A nanobody approaching this site on an HTH luxR-type domain-containing protein from Pedobacter faces a mixed chemical problem. The largely helical surface interleaves leucines and a valine, which favor nonpolar cover, with charged and amide side chains, which need hydrogen-bond partners or water. Every structure and binding effect described here is a computer prediction, not a measurement.

Target sequence: MMNEPKIKSALYTKMPAELRRVKIFSSRELEILRLLAEGLDSKQIGEVLYLSTLTVRKHRQNMQIRHRCSNTAALISFAFRSGFLT

Starting nanobody: QVQLQESGGGLVQTGGSLRLSCKASGRTDDIFVVAWSRQAPGKQREFVASINVFTGSAYYSGSVKGRFTVSRDNAKETVYLQMNDLKPEDSAVYYCAAAEKRRRRLRNGRWVYWGRGTQVTVSS

Backbone model:
């Protein structure tokens, strides 16, 4: 059975340059997702990453909207299933 | 409440290794994540790595993945950052931070504690 992350990774590396500009998660977004998965809230994440709490919340909302996830649990699950978190 | 002390910094040549320590003291029972960050002169502080001290789950920024390893020794209440294949761009003050679980609502308290930092200098 092919792992969904392997399929997406292979497709990403072979995409035309214009499609590669639409990254699934930025480096900053991945940092936020990992800390969310460990149980930190937006205030704690902001302190660890040197961002305002509002900035962290905006990143979370933007990711949820972009990936059509209704809540944080769905977003984290998506990131694990897609291979961006391990 | 919780005090963090970084140690292990120093001067090392390109390609060398260093091991940083973050020792926690005080009321540490509720600390669940320790993170390393660094700040070079004139640059913004950046995330390096984190570890959940109960599960051992670790995460690394892209710039250090494969070269750095974070680990824990809960008996010593210490988290380590093993830094291998060091490069001049790794030169910075390294800070550890500890995130605390909430036992009660802390409406005006801090939930993250910071150490004072330790200097790492990587020469050519």
């Amino acid at each position: 059975m092919m792992n969904e992350p392997k399929i997406k990774s292979a497709l990403y590396t072979k995409m035309p340059a214009e499609l590669r500009r639409v990254k699934i998660f930025s480096s900053r977004e991945l940092e936020i997702l990992r800390l969310l998965a460990e149980g930190l809230d937006s205030k704690q994440i902001g302190e660890v990453l040197y961002l305002s709490t509002l900035t962290v919340r905006k990143h979370r909302q933007n990711m949820q909207i972009r990936h059509r996830c209704s809540n944080t649990a769905a977003l984290i699950s998506f990131a694990f299933r897609s291979g961006f978190l391990t | 409440q919780v005090q963090l002390q970084e140690s292990g910094g120093g001067l090392v040549q390109t390609g060398g290794s260093l091991r940083l320590s973050c020792k926690a003291s005080g009321r540490t029972d509720d600390i669940f994540v320790v993170a390393w960050s660094r700040q070079a002169p004139g640059k913004q502080r950046e995330f390096v790595a984190s570890i959940n001290v109960f599960t051992g789950s670790a995460y690394y920024s892209g710039s250090v993945k494969g070269r750095f390893t974070v680990s824990r020794d809960n008996a010593k209440e210490t988290v380590y950052l093993q830094m291998n294949d060091l490069k001049p761009e790794d030169s910075a003050v390294y800070y550890c931070a500890a995130a605390e679980k909430r036992r009660r609502r802390l409406r005006n308290g801090r939930w993250v504690y910071w150490g004072r930092g330790t200097q790492v200098t990587v020469s050519s």

Numbering runs sequentially along each chain, without an antibody scheme. Changes are always in the binder, and each mutant is compared with the parent sequence, the best design so far. Only a mutant that ranks higher passes its changes on.

What happens when Y59Q in CDR2 is combined with V112N in CDR3? Predicted binding is reduced. In the parent sequence, Y59 lies against target L30, E31 and R34, and V112 against target Q44, E47 and V48. The mutant cannot be placed reliably, and polar amides may be poor substitutes for either nonpolar surface.

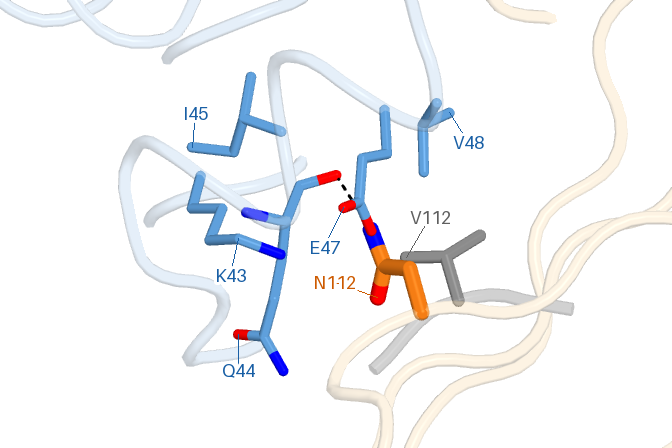
V112N beside target Q44, E47 and V48, with the old side chain gray, the new one orange and target residues blue. These views use one predicted model apiece and draw its polar contacts as dashes; only those that persist from model to model count as bonds in the text.

How do A99D and R110P, both in CDR3, fare? The pair is predicted to be highly damaging. A99 rests on target L40, while R110 only grazes target E47. No dependable binding mode emerges. Aspartate could bring charge against the leucine, and proline could bend the loop, but their effects cannot be separated.

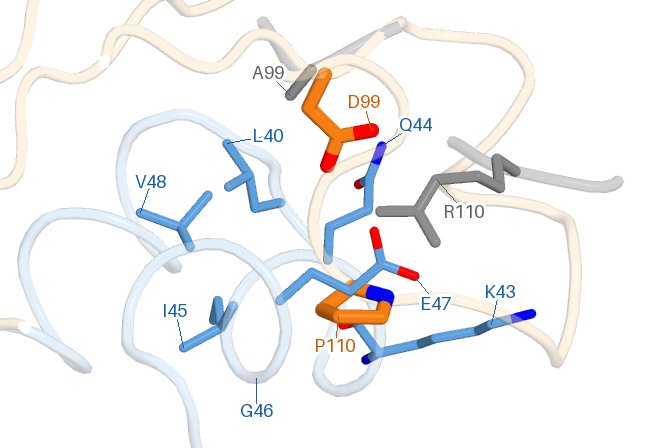
A99D and R110P overlaid on the earlier pose, near target L40, Q44 and E47.

What follows from Y59E with A99I? This mutant ranks far lower, and its position on the target is uncertain. Glutamate replaces an aromatic ring with negative charge near target E31, which may repel it. Isoleucine suits target L40 chemically but may need more room than alanine leaves.

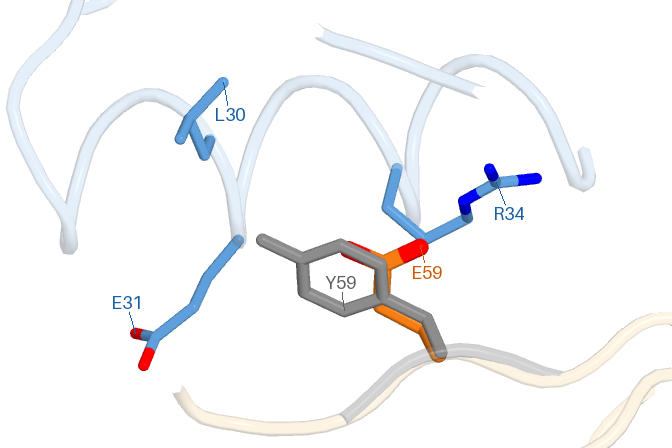
Y59E overlaid on the earlier pose, with target L30, E31 and R34.

What does F54N do in CDR2? Predicted binding is improved, and the mutant becomes the parent sequence. Neither phenylalanine nor asparagine keeps a steady hold on the target, and binder W111 loses its contact with target D41, so the interface offers no explanation. An exposed loop position may simply suit a polar residue.

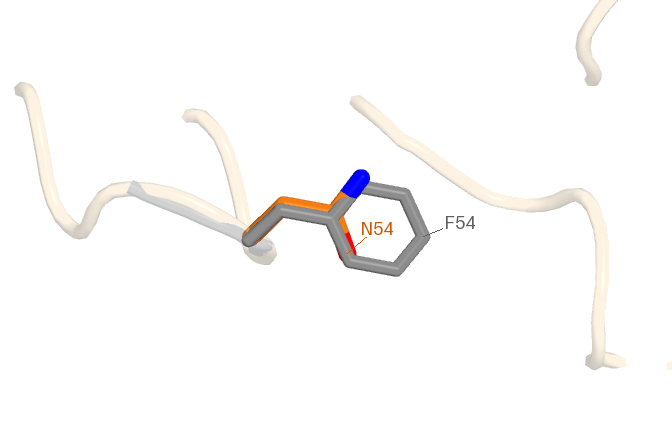
F54N, with no target residue close enough to be drawn.

Where does A99N with V112L rank in relation to the parent sequence? It ranks much lower, with no trustworthy placement. A99 had touched target L40, and V112 target Q44, E47 and V48. Both replacements are larger, and asparagine is also polar, so crowding or an unpaired amide could be responsible.

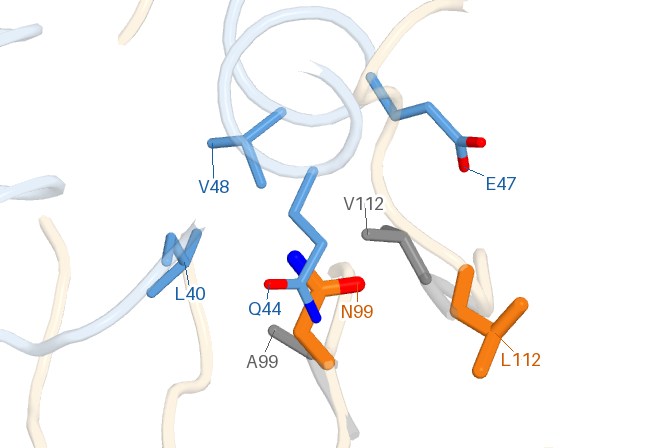
A99N and V112L overlaid on the earlier pose, near target L40, Q44, E47 and V48.

What is the effect of F32L in CDR1 together with V112I? The combination is predicted to be damaging. F32 covers target G39 and L40, whereas leucine only brushes target E38. Isoleucine keeps just target E47 of valine's three partners.

Elsewhere, binder A35 and F47 reach target V48, and binder Q44 meets target Y50. However, binder F47, Y59 and W114 lose target E31, L30 and V48, respectively. Even conservative changes appear able to shift the whole fit.

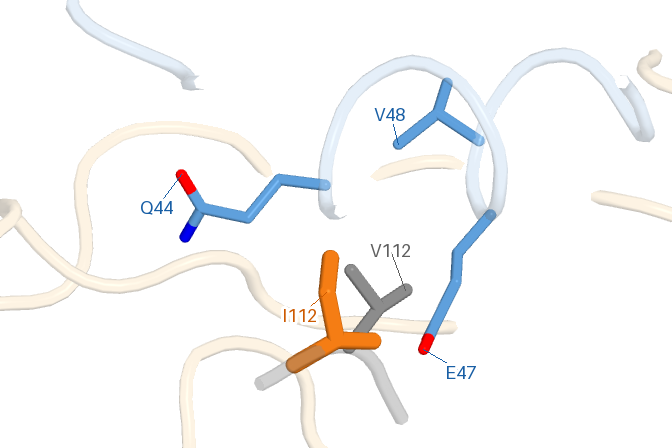
V112I beside target Q44, E47 and V48.

How does Y59I fare alongside R102N in CDR3? Predicted binding is sharply reduced, and the complex has no reliable geometry. R102 makes only glancing contact with target D41, while Y59 spans target L30, E31 and R34. Isoleucine may not replace that broad ring, although losing a positive charge near the aspartate could also matter.

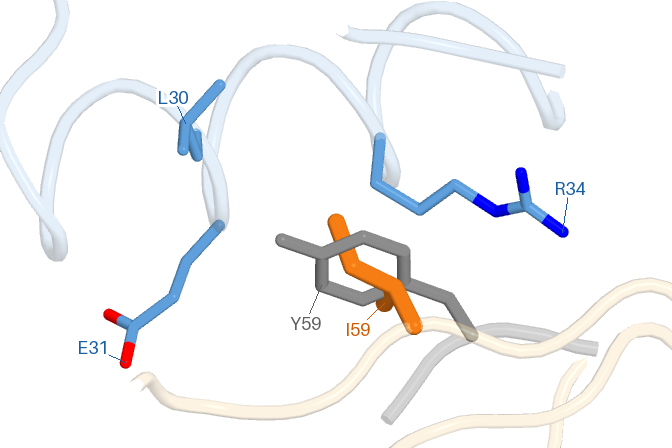
Y59I with target L30, E31 and R34.

What does V33L do in CDR1? The mutant ranks lower. Leucine retains valine's contacts with target E38 and L40 and adds target L35, so the contacts do not explain the decline. The longer side chain may fit with some strain, a reminder that touching more need not mean fitting better.

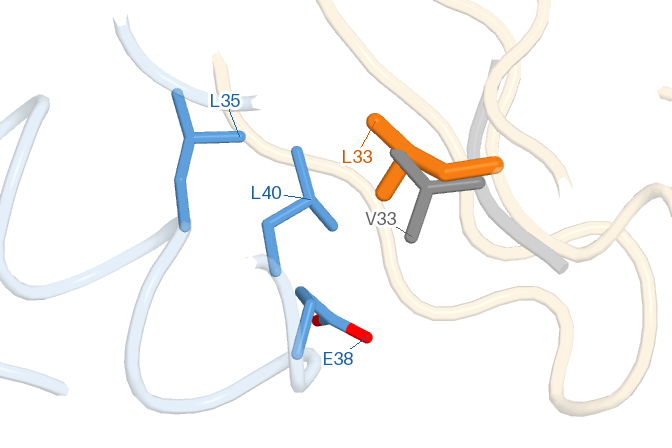
V33L among target L35, E38 and L40.

What comes of pairing A99L with R102Q? These changes are predicted to be very damaging, leaving the binder without a convincing placement. Leucine adds bulk where alanine meets target L40, and glutamine removes the charge from a residue that skims target D41. This mutant cannot tell the two effects apart.

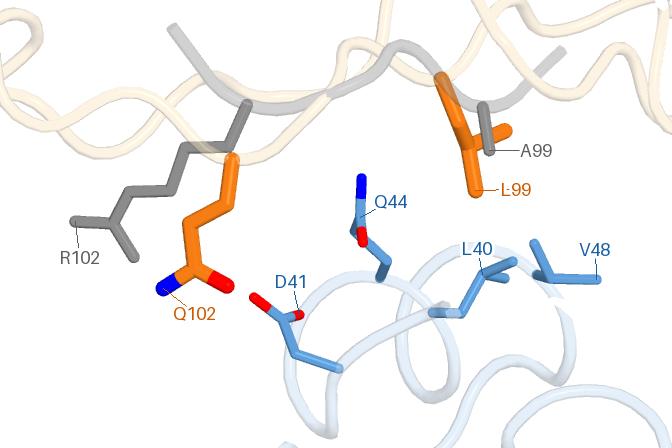
A99L and R102Q near target L40, D41, Q44 and V48.

What happens with A35W at the end of CDR1? Predicted binding is greatly reduced. Binder A35 lies at the fringe of contact with target V48, and the tryptophan mutant yields no credible arrangement. The gap there is probably too narrow for a double ring.

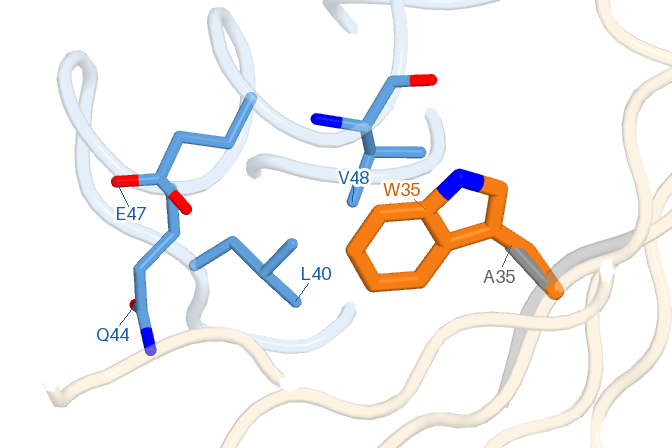
A35W overlaid on the earlier pose, near target L40, Q44, E47 and V48.

How do S57G and Y59L perform together in CDR2? They rank below the parent sequence. Glycine lacks the hydroxyl of S57, and the hydrogen bond to target E38 gives way to a faint touch. Leucine contacts target R34 and E38 but gives up tyrosine's L30 and E31, while binder V112 loses target V48. Either change could contribute.

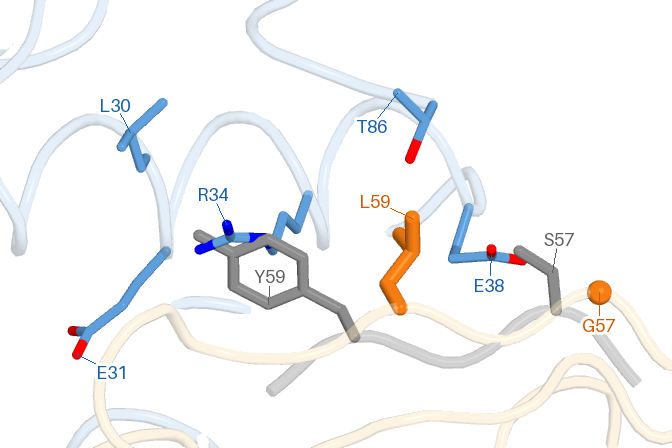
S57G and Y59L near target L30, E31, R34 and E38.

What results from D30G in CDR1 with W111S in CDR3? The pair is predicted to be advantageous, and both changes join F54N in the parent sequence. Binder position 30 has no steady target contact before or after. Serine stays against target Q44, as tryptophan did, and also hydrogen-bonds to it. That polar pairing may help, though an indirect benefit from glycine remains possible.

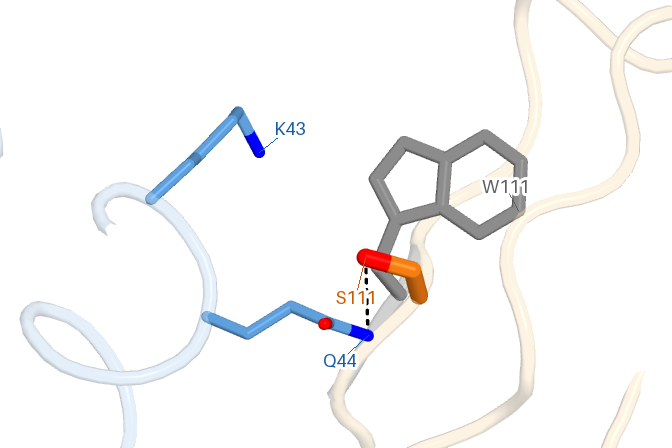
W111S beside target K43 and Q44.

How does N52G in CDR2 with S111H compare? Predicted binding is strongly reduced. N52 hydrogen-bonds to target E38 and S111 to target Q44, but their replacements scarcely reach those partners. Binder T55 gains a hydrogen bond to E38 and binder F32 a contact with it, while Y59 loses target E31. The new interactions apparently fail to compensate.

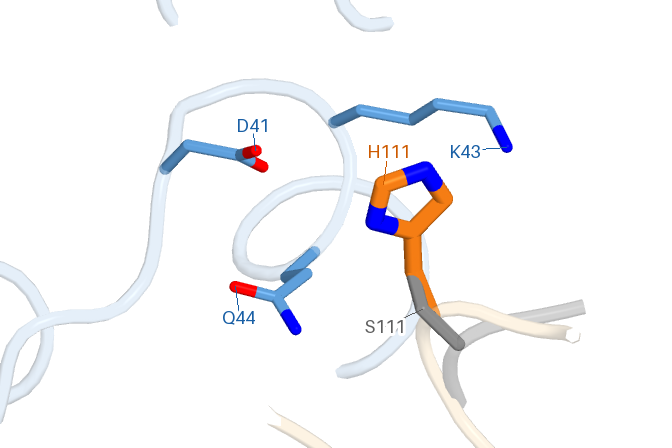
S111H near target D41, K43 and Q44.

What is the result of V112Y? It ranks far below the parent sequence. Valine here touches target Q44 and E47, whereas tyrosine touches E47 and V48. Binder A35 gains target V48, but V33 loses target E38, and S111 loses its hydrogen bond to target Q44. The large ring seems to unsettle neighboring interactions.

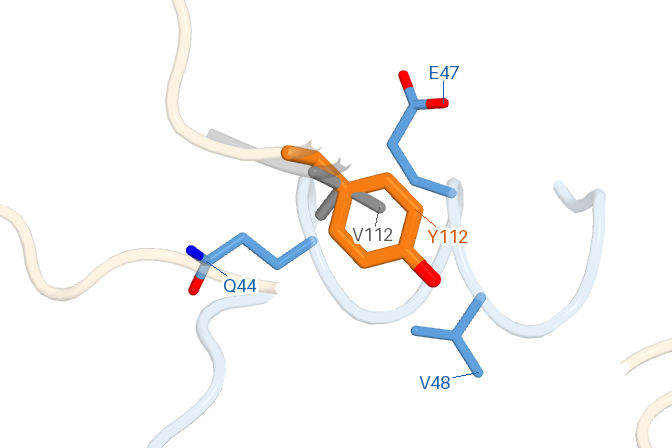
V112Y beside target Q44, E47 and V48.

What do E100D and S111P do in CDR3? Predicted binding is improved, so both enter the parent sequence. Position 100 keeps its backbone hydrogen bond to target Q44. Proline gives up serine's snug contact with that glutamine but hydrogen-bonds to it through the backbone.

Binder R110 now leans against target Q44, bonds to it through its own backbone, and hydrogen-bonds to the backbone of target G39. Proline may hold the loop in a favorable shape, though the shorter aspartate could share the credit.

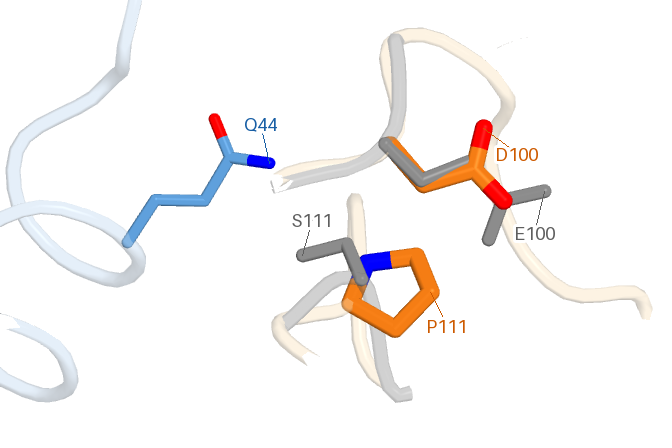
E100D and S111P with target Q44.

What does A99L do on its own? The change is predicted to be severely damaging. Leucine extends alanine's contact with target L40 to Q44 and V48. Binder A35 gains target V48, binder Q44 meets target Y50, and W114 hydrogen-bonds to target E47.

Across the interface, however, binder V33 loses target E38, binder F47 loses target E31, and S57 loses its hydrogen bond to target R34. Extra bulk appears to lever the binder out of position, consistent with the poor showing of every mutant enlarged here.

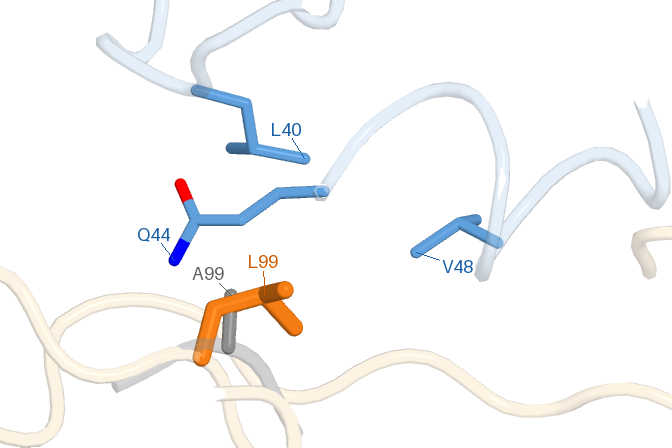
A99L among target L40, Q44 and V48.

The best design carries D30G, F54N, E100D and W111P. It ranks far higher than the starting nanobody, and its interface is predicted with confidence.

Final nanobody: QVQLQESGGGLVQTGGSLRLSCKASGRTDGIFVVAWSRQAPGKQREFVASINVNTGSAYYSGSVKGRFTVSRDNAKETVYLQMNDLKPEDSAVYYCAAADKRRRRLRNGRPVYWGRGTQVTVSS

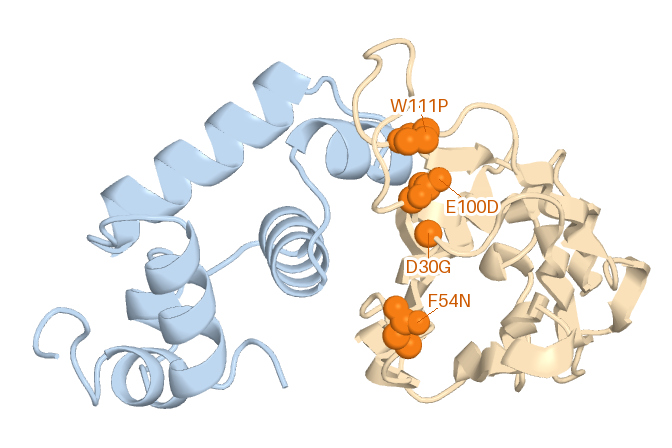
The whole final complex, with the target pale blue, the binder pale orange and side chains that differ from the start as orange spheres.

Against this target, the predictions favor closely fitted nonpolar contacts bordered by hydrogen bonds. Target L40 is covered by binder F32, V33 and A99, with valine preferred to leucine at 33 and a small side chain preferred at 99. Target V48 is met by binder V112 and framework W114, and target L49 by framework F47. Binder Y59 spreads an aromatic ring over target L30, E31 and R34, although its replacements are only ever tested with a second change.

On the polar side, the favored design uses binder N52 and S57 to hydrogen-bond to target E38, with S57 also reaching R34. Target Q44 pairs with the CDR3 backbone at D100, R110 and P111, so loop shape probably matters as much as side-chain chemistry there.

The predictions argue against added bulk at binder positions 33, 35, 99 and 112, and more tentatively against losing the rings at 32 and 59 or the polar groups at 52 and 57. A new local contact is of doubtful value when it costs established ones elsewhere.